User: A glycine, with no side chain to cover its backbone, sits in a loop at this site on a DUF2251 domain-containing protein from Sphingomonas. How does the 78-residue minibinder meet it?

Target: MPHHFAVIDIYESAIQSKGQFGVVFKRDDESAYFYLLDMHKPAGNAIIAALDVGPAISVRSDAPVRVRWSEVSSVAGLFVGDVLTAIFETHSDEPKGRFVMHEDFRLF

Starting binder: MPELPLTAANLLAALDDHGSDEIEVIFLYVEGGEKRLLRALFDRDPDPDSPILVEVDGAIIEVDPETARILAVFPRRR

This is the structural model for those sequences.
């Protein structure tokens, strides 16, 4: 049974080059989330932050989504149609996802 | 030494813990020194001796438990 011919979930991921953090983007027919994972957390409980990006993805539903880490490896970005849309910063004591501001574009 | 390897026993335990007929699992997969964060869907397929199969890049692969560690589990209520 191919699982490609119905409503297809979207899944994108990227691991930081240092290997401690990863990011995941997941979209199904009900939600779209951008997650930050810490590989040093206990297995099964690796997600340390989440951002609901459904509003941003719904407006651009036909645009490809990508995730990647900046070259300095401290910031992960979610790109919708090659436009940086949301980030996680791993320097913070409480890493939280947020939608980008104008100055954030220089981080990539 | 993978903590919580991707095995039938651990997947069945996760299904039971969530009280669910299906779970979505994010796991760390390591092959040839390369790491990937993969996603798979599992339902209660009862044979603990069956290999764990996942789709990667359009291909179905058999996952060696020593190469894969469960990172997160999301229950699916339907």

Expert: That glycine, target G44, forms backbone hydrogen bonds with I70 and L71 in binder strand 5. Binder strand 2 hydrogen-bonds to target Y11 and S13. All structures and outcomes here come from computation, not measurement. Each trial is compared with the incumbent, the best design so far.

User: The first trial is L38→Y, at a strand 2 leucine that grazes target Y11. Is it a gain-of-affinity mutation?

Expert: No, predicted affinity falls sharply. The tyrosine rests against target I10, while binder L71 loses target A46. The ring may disturb how this design sits.

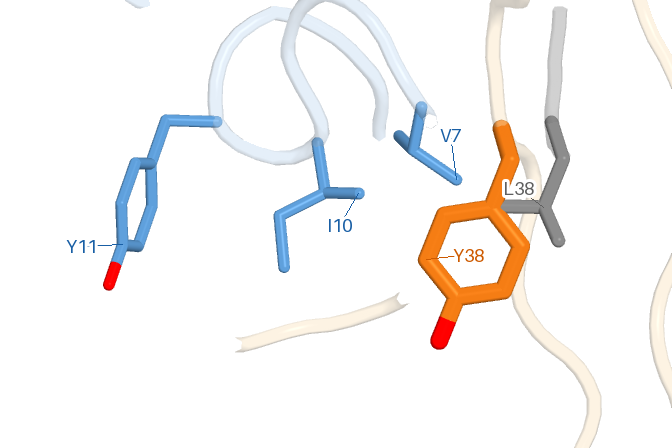
L38→Y near target V7, I10 and Y11, with the old side chain gray, the new one orange and target residues blue. Throughout, dashed lines are the polar contacts of just the one model drawn; a bond that most other predictions lack is treated as absent in the text.

User: Binder A72, in strand 5, lies against target I47. Should A72→S go into affinity maturation?

Expert: No, it seems to undermine modelled binding. Serine still touches I47; binder L28 gains target M39, and binder L37 loses target G22. A hydroxyl probably suits the greasy isoleucine less than a methyl does.

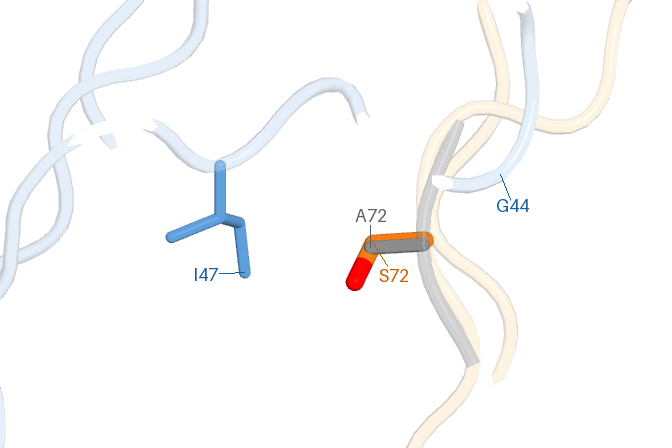
A72→S with target G44 and I47.

User: Binder E55, in strand 3, has no consistent target contact. Is complex formation favoured or disfavoured by E55→T?

Expert: Strongly disfavoured, the predictions say. Threonine brushes target F5, A6 and V7, and binder L37 loses its backbone hydrogen bond to target Y11. The glutamate may help position the binder indirectly.

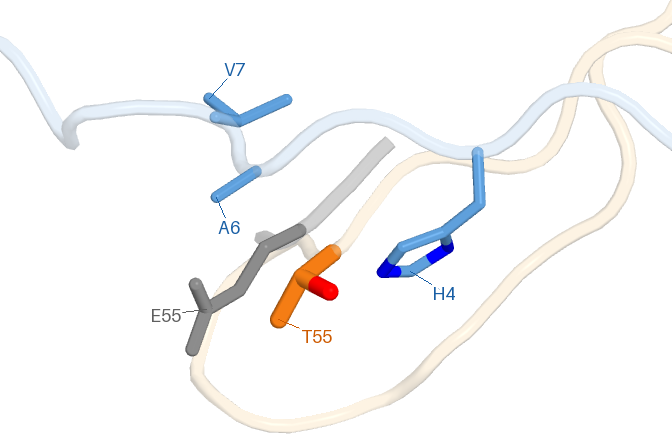
E55→T with target H4, A6 and V7, the old binder laid onto the new pose.

User: Binder R69, in strand 5, hydrogen-bonds to the backbone of target M39. Is binding diminished in the R69→Q variant?

Expert: Yes, predicted binding is diminished. Glutamine settles against target A43 instead. Binder E3 gains a hydrogen bond to that alanine's backbone, and binder L28 reaches target M39. Arginine's length or charge may suit this loop better.

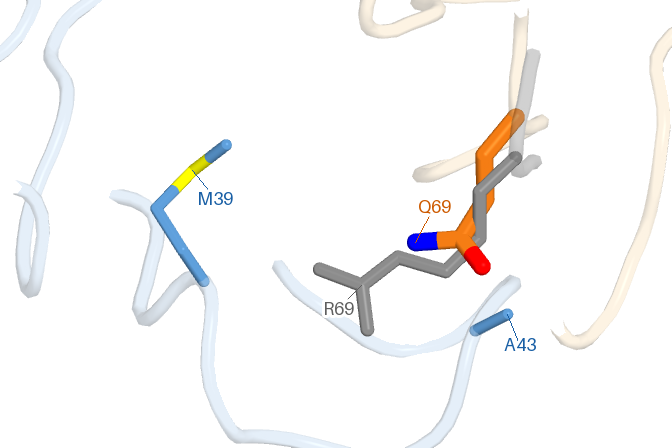
R69→Q with target M39 and A43.

User: Report the expected outcome of E55→L, again at the glutamate with no regular target partner.

Expert: Likely much impaired relative to the incumbent. No reliable binding arrangement emerges, so contacts cannot explain it. Both replacements remove a negative charge, which might matter for the binder's fold or orientation.

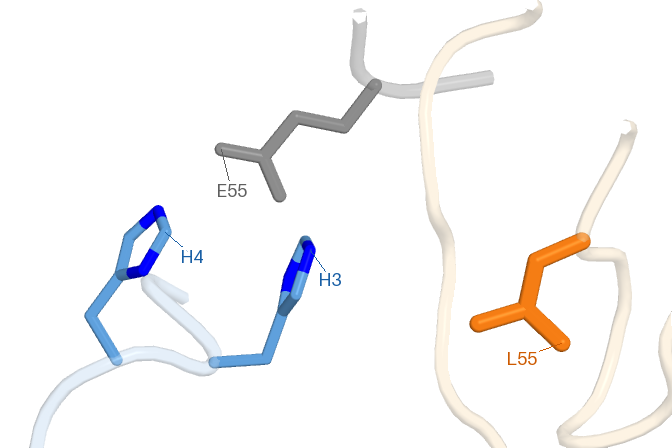
E55→L with target H3 and H4, the variant laid onto the earlier design's pose.

User: Binder L71 nestles against target L37, M39 and A46, and forms backbone hydrogen bonds with target G44, N45 and A46. Does L71→Y gain affinity?

Expert: No, predicted affinity is about unchanged, so leucine stays. The binder shifts. Tyrosine keeps the M39 and A46 packing and the G44 bond but gives up the rest, and binder L37 loses target S13 and G22. A new hydrogen bond to the M39 backbone may compensate.

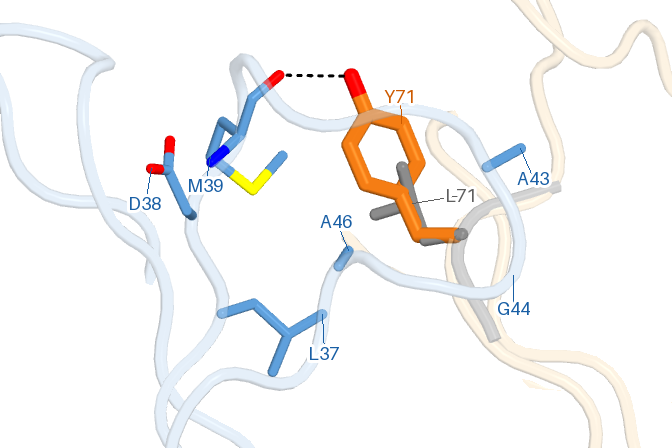
L71→Y among target L37, D38, M39, A43, G44 and A46.

User: Binder K35, in strand 2, only skims target I15. Does K35→L belong in a maturation round?

Expert: No, it appears to weaken computed binding. Leucine also only skims I15, and the binder moves. Binder M1 and L28 gain target P42 and M39, respectively, but binder E24 loses its packing with target K26, and binder L37 loses M39. The rearrangement probably costs more than it returns.

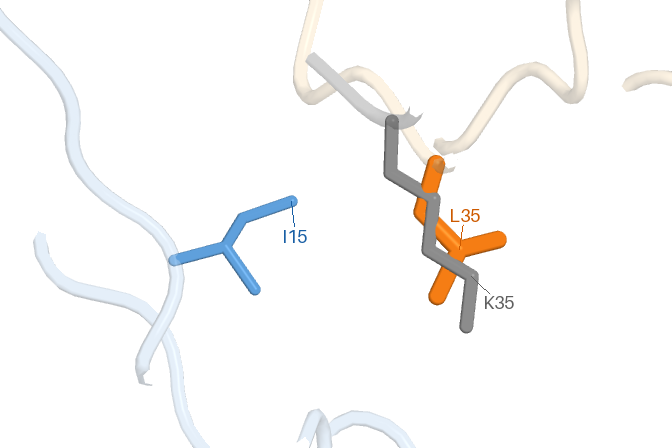
K35→L beside target I15.

User: Does L38→F, at the leucine grazing target Y11, favour or disfavour the complex?

Expert: It is predicted to disfavour it heavily. Phenylalanine grazes Y11 too, so the contacts offer no explanation. Neither aromatic ring suits this position in the current incumbent.

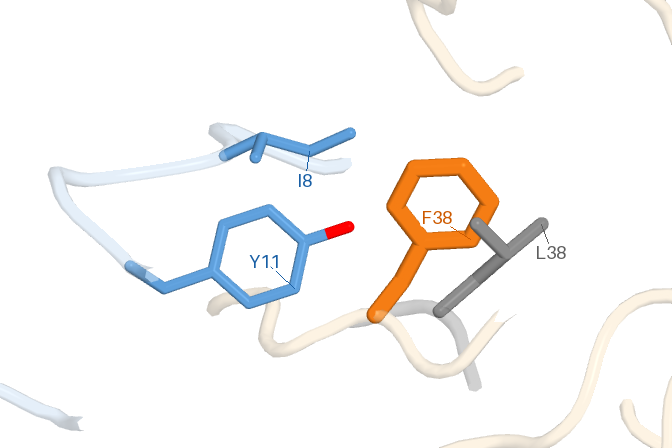
L38→F near target I8 and Y11.

User: Is binding diminished by L71→F, at the leucine that touches target L37, M39 and A46 and bonds to the G44 loop?

Expert: Yes, the model expects weaker binding. Phenylalanine keeps those packing partners, but the binder shifts and the backbone bonds from its positions 70 and 71 to the loop vanish. Binder L37 also loses target G22. Either ring seems to displace the strand, and phenylalanine lacks tyrosine's hydroxyl to make up for it.

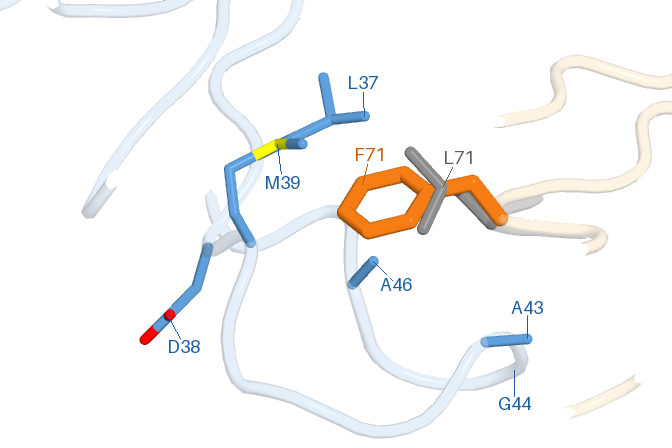
L71→F among target L37, D38, M39, A43, G44 and A46.

User: Binder T67 sits in a loop with no lasting target contact. What outcome is expected for T67→N?

Expert: Binding is likely improved, and this variant becomes the incumbent. Asparagine makes no lasting contact either, so the interface does not explain the gain. Asparagine often suits turns and might steady the loop leading into strand 5.

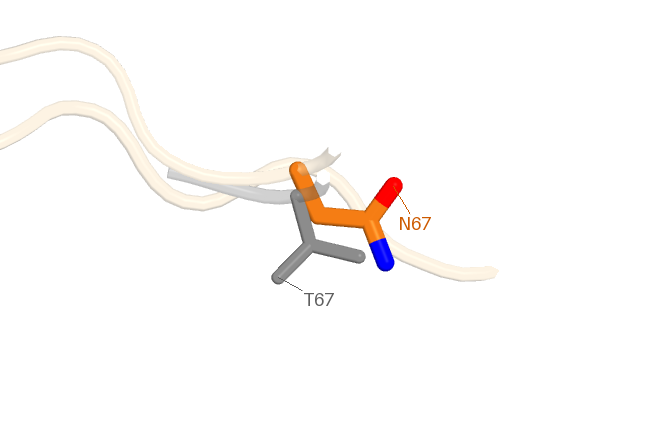
T67→N, with no target residue close enough to draw.

User: Binder I70 forms a backbone hydrogen bond with target G44. Is I70→M a gain-of-affinity mutation?

Expert: No, computed affinity is essentially unchanged, and isoleucine stays. Methionine keeps the same bond, presumably because the main chain does the work here.

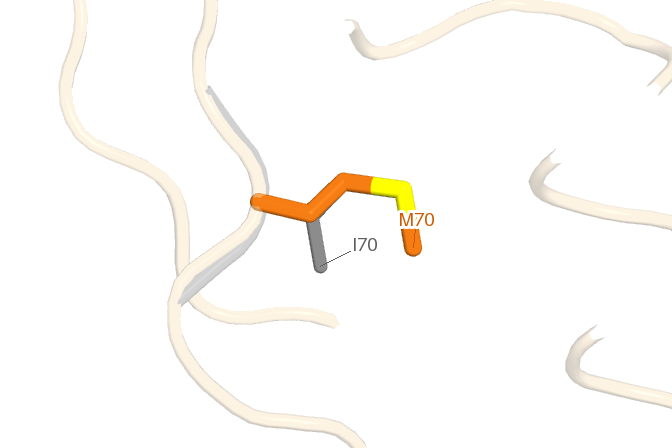
I70→M, with no target residue near enough to show.

User: Binder R36, in strand 2, lightly touches target I15. Should R36→E go into maturation?

Expert: No, it seems to undermine predicted binding severely. The model finds no dependable placement on the target. Reversing the charge could upset the strand or repel the acidic target, but no contacts establish that.

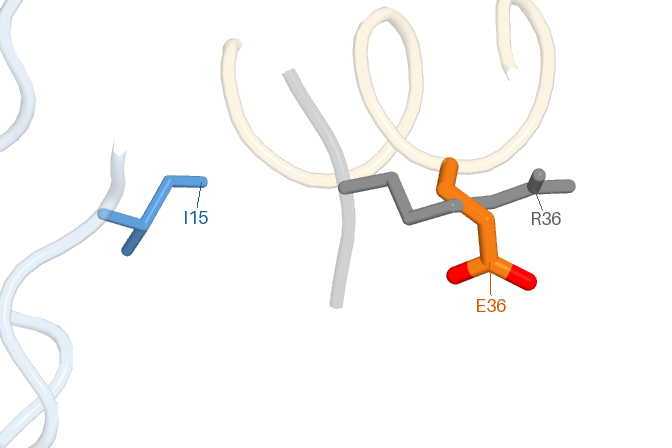
R36→E beside target I15.

User: Binder L41, also in strand 2, makes no regular target contact. Is complex formation favoured or disfavoured by L41→Y?

Expert: Favoured in the predictions, so it joins T67→N in the incumbent. Tyrosine lies against target D9 and hydrogen-bonds to it, while binder R76 loses its salt bridge to that aspartate. The longer, hydroxyl-tipped side chain probably reaches a partner that leucine cannot.

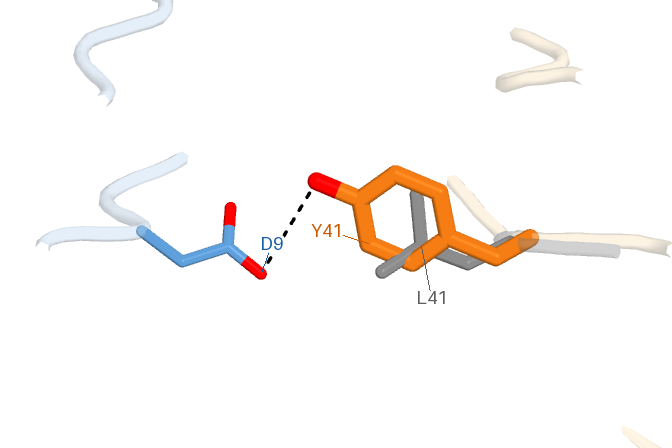
L41→Y with target D9.

User: Binder L38 still grazes target Y11. On this incumbent, is binding diminished by L38→Y?

Expert: No, predicted binding is about the same, and leucine is retained. Tyrosine now just grazes Y11. The same mutation is very costly on the starting design, so N67, Y41 or both may make the binder more tolerant here.

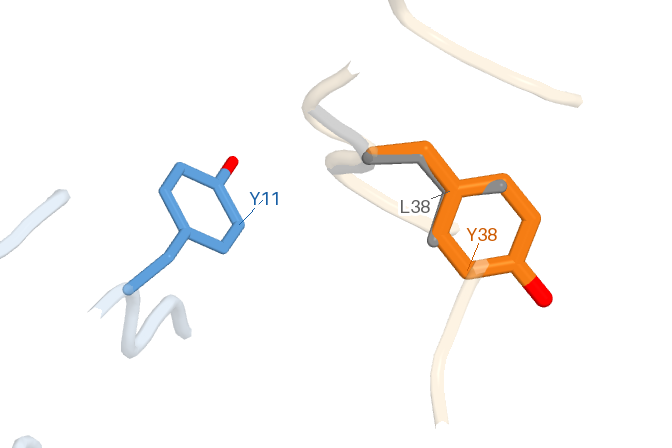
L38→Y beside target Y11.

User: Binder F74, in strand 5, presses against target K26, Y35 and I47. Report the expected outcome of F74→L.

Expert: Binding is likely far weaker than the incumbent's. Leucine keeps Y35 and I47 but misses K26. Binder I26 also loses target Y11, and binder Y41 lets go of target D9. The broad ring probably fills this patch and holds the neighbouring strands in place.

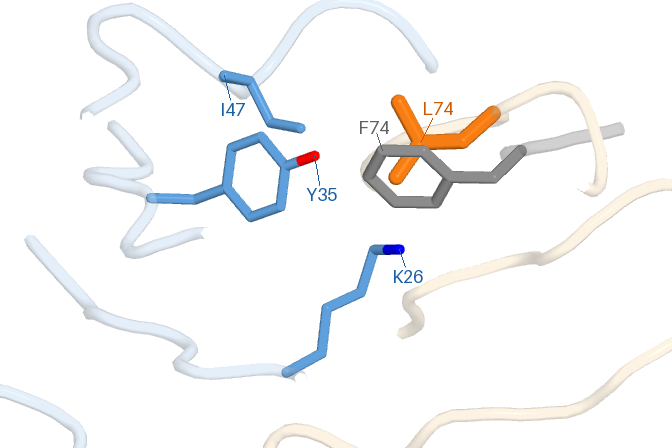
F74→L with target K26, Y35 and I47.

User: Binder E24, in strand 1, lies against target K26 and forms a salt bridge with it, close to the like-charged target D9. Does E24→Q gain affinity?

Expert: No, modelled affinity hardly moves, so glutamate stays. Glutamine hydrogen-bonds to K26. Losing the salt bridge may be balanced by relieving repulsion from D9.

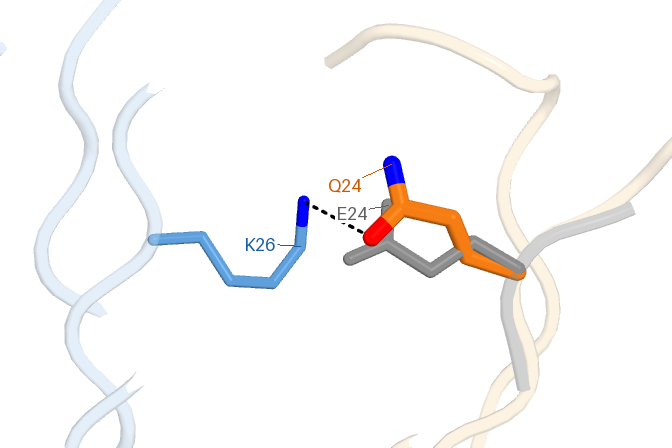
E24→Q with target K26.

User: Which design is best overall?

Expert: The one carrying L41→Y/T67→N. It is predicted to bind far better than the start, with a confidently modelled interface. In it, binder R39 forms a salt bridge with target D9, and binder R69 rests against target A43 without its earlier hydrogen bond.

Final binder: MPELPLTAANLLAALDDHGSDEIEVIFLYVEGGEKRLLRAYFDRDPDPDSPILVEVDGAIIEVDPENARILAVFPRRR

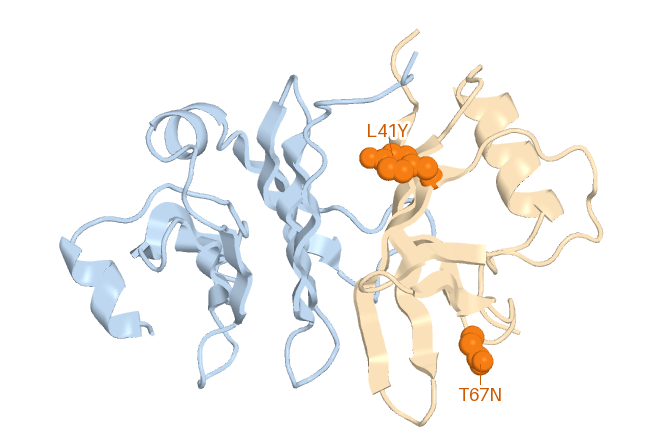
The final complex, target pale blue and binder pale orange, with side chains that differ from the start as orange spheres.

User: What does this target want from a binder?

Expert: The predictions favour two strands anchored by backbone hydrogen bonds: binder L37 to target Y11 and S13, and binder I70 and L71 to the G44 loop. Hydrophobic side chains fill in around them. Binder L37 covers target I15 and M39, binder I26 meets target Y11 and V24, and binder L71 meets target L37, M39 and A46. Target I47 prefers alanine to serine at binder position 72, and the K26, Y35 and I47 patch prefers phenylalanine to leucine at 74.

At the polar edge, the predictions favour tyrosine at binder position 41, which joins R39 at target D9, and either glutamate or glutamine at 24 for target K26. They also favour asparagine at 67 and arginine at 69. They argue against phenylalanine at 71, and rings at 38 bring risk without gain. Replacing binder K35, R36 or E55 is also best avoided: these charged residues make little or no target contact, yet every replacement tried lowers predicted binding.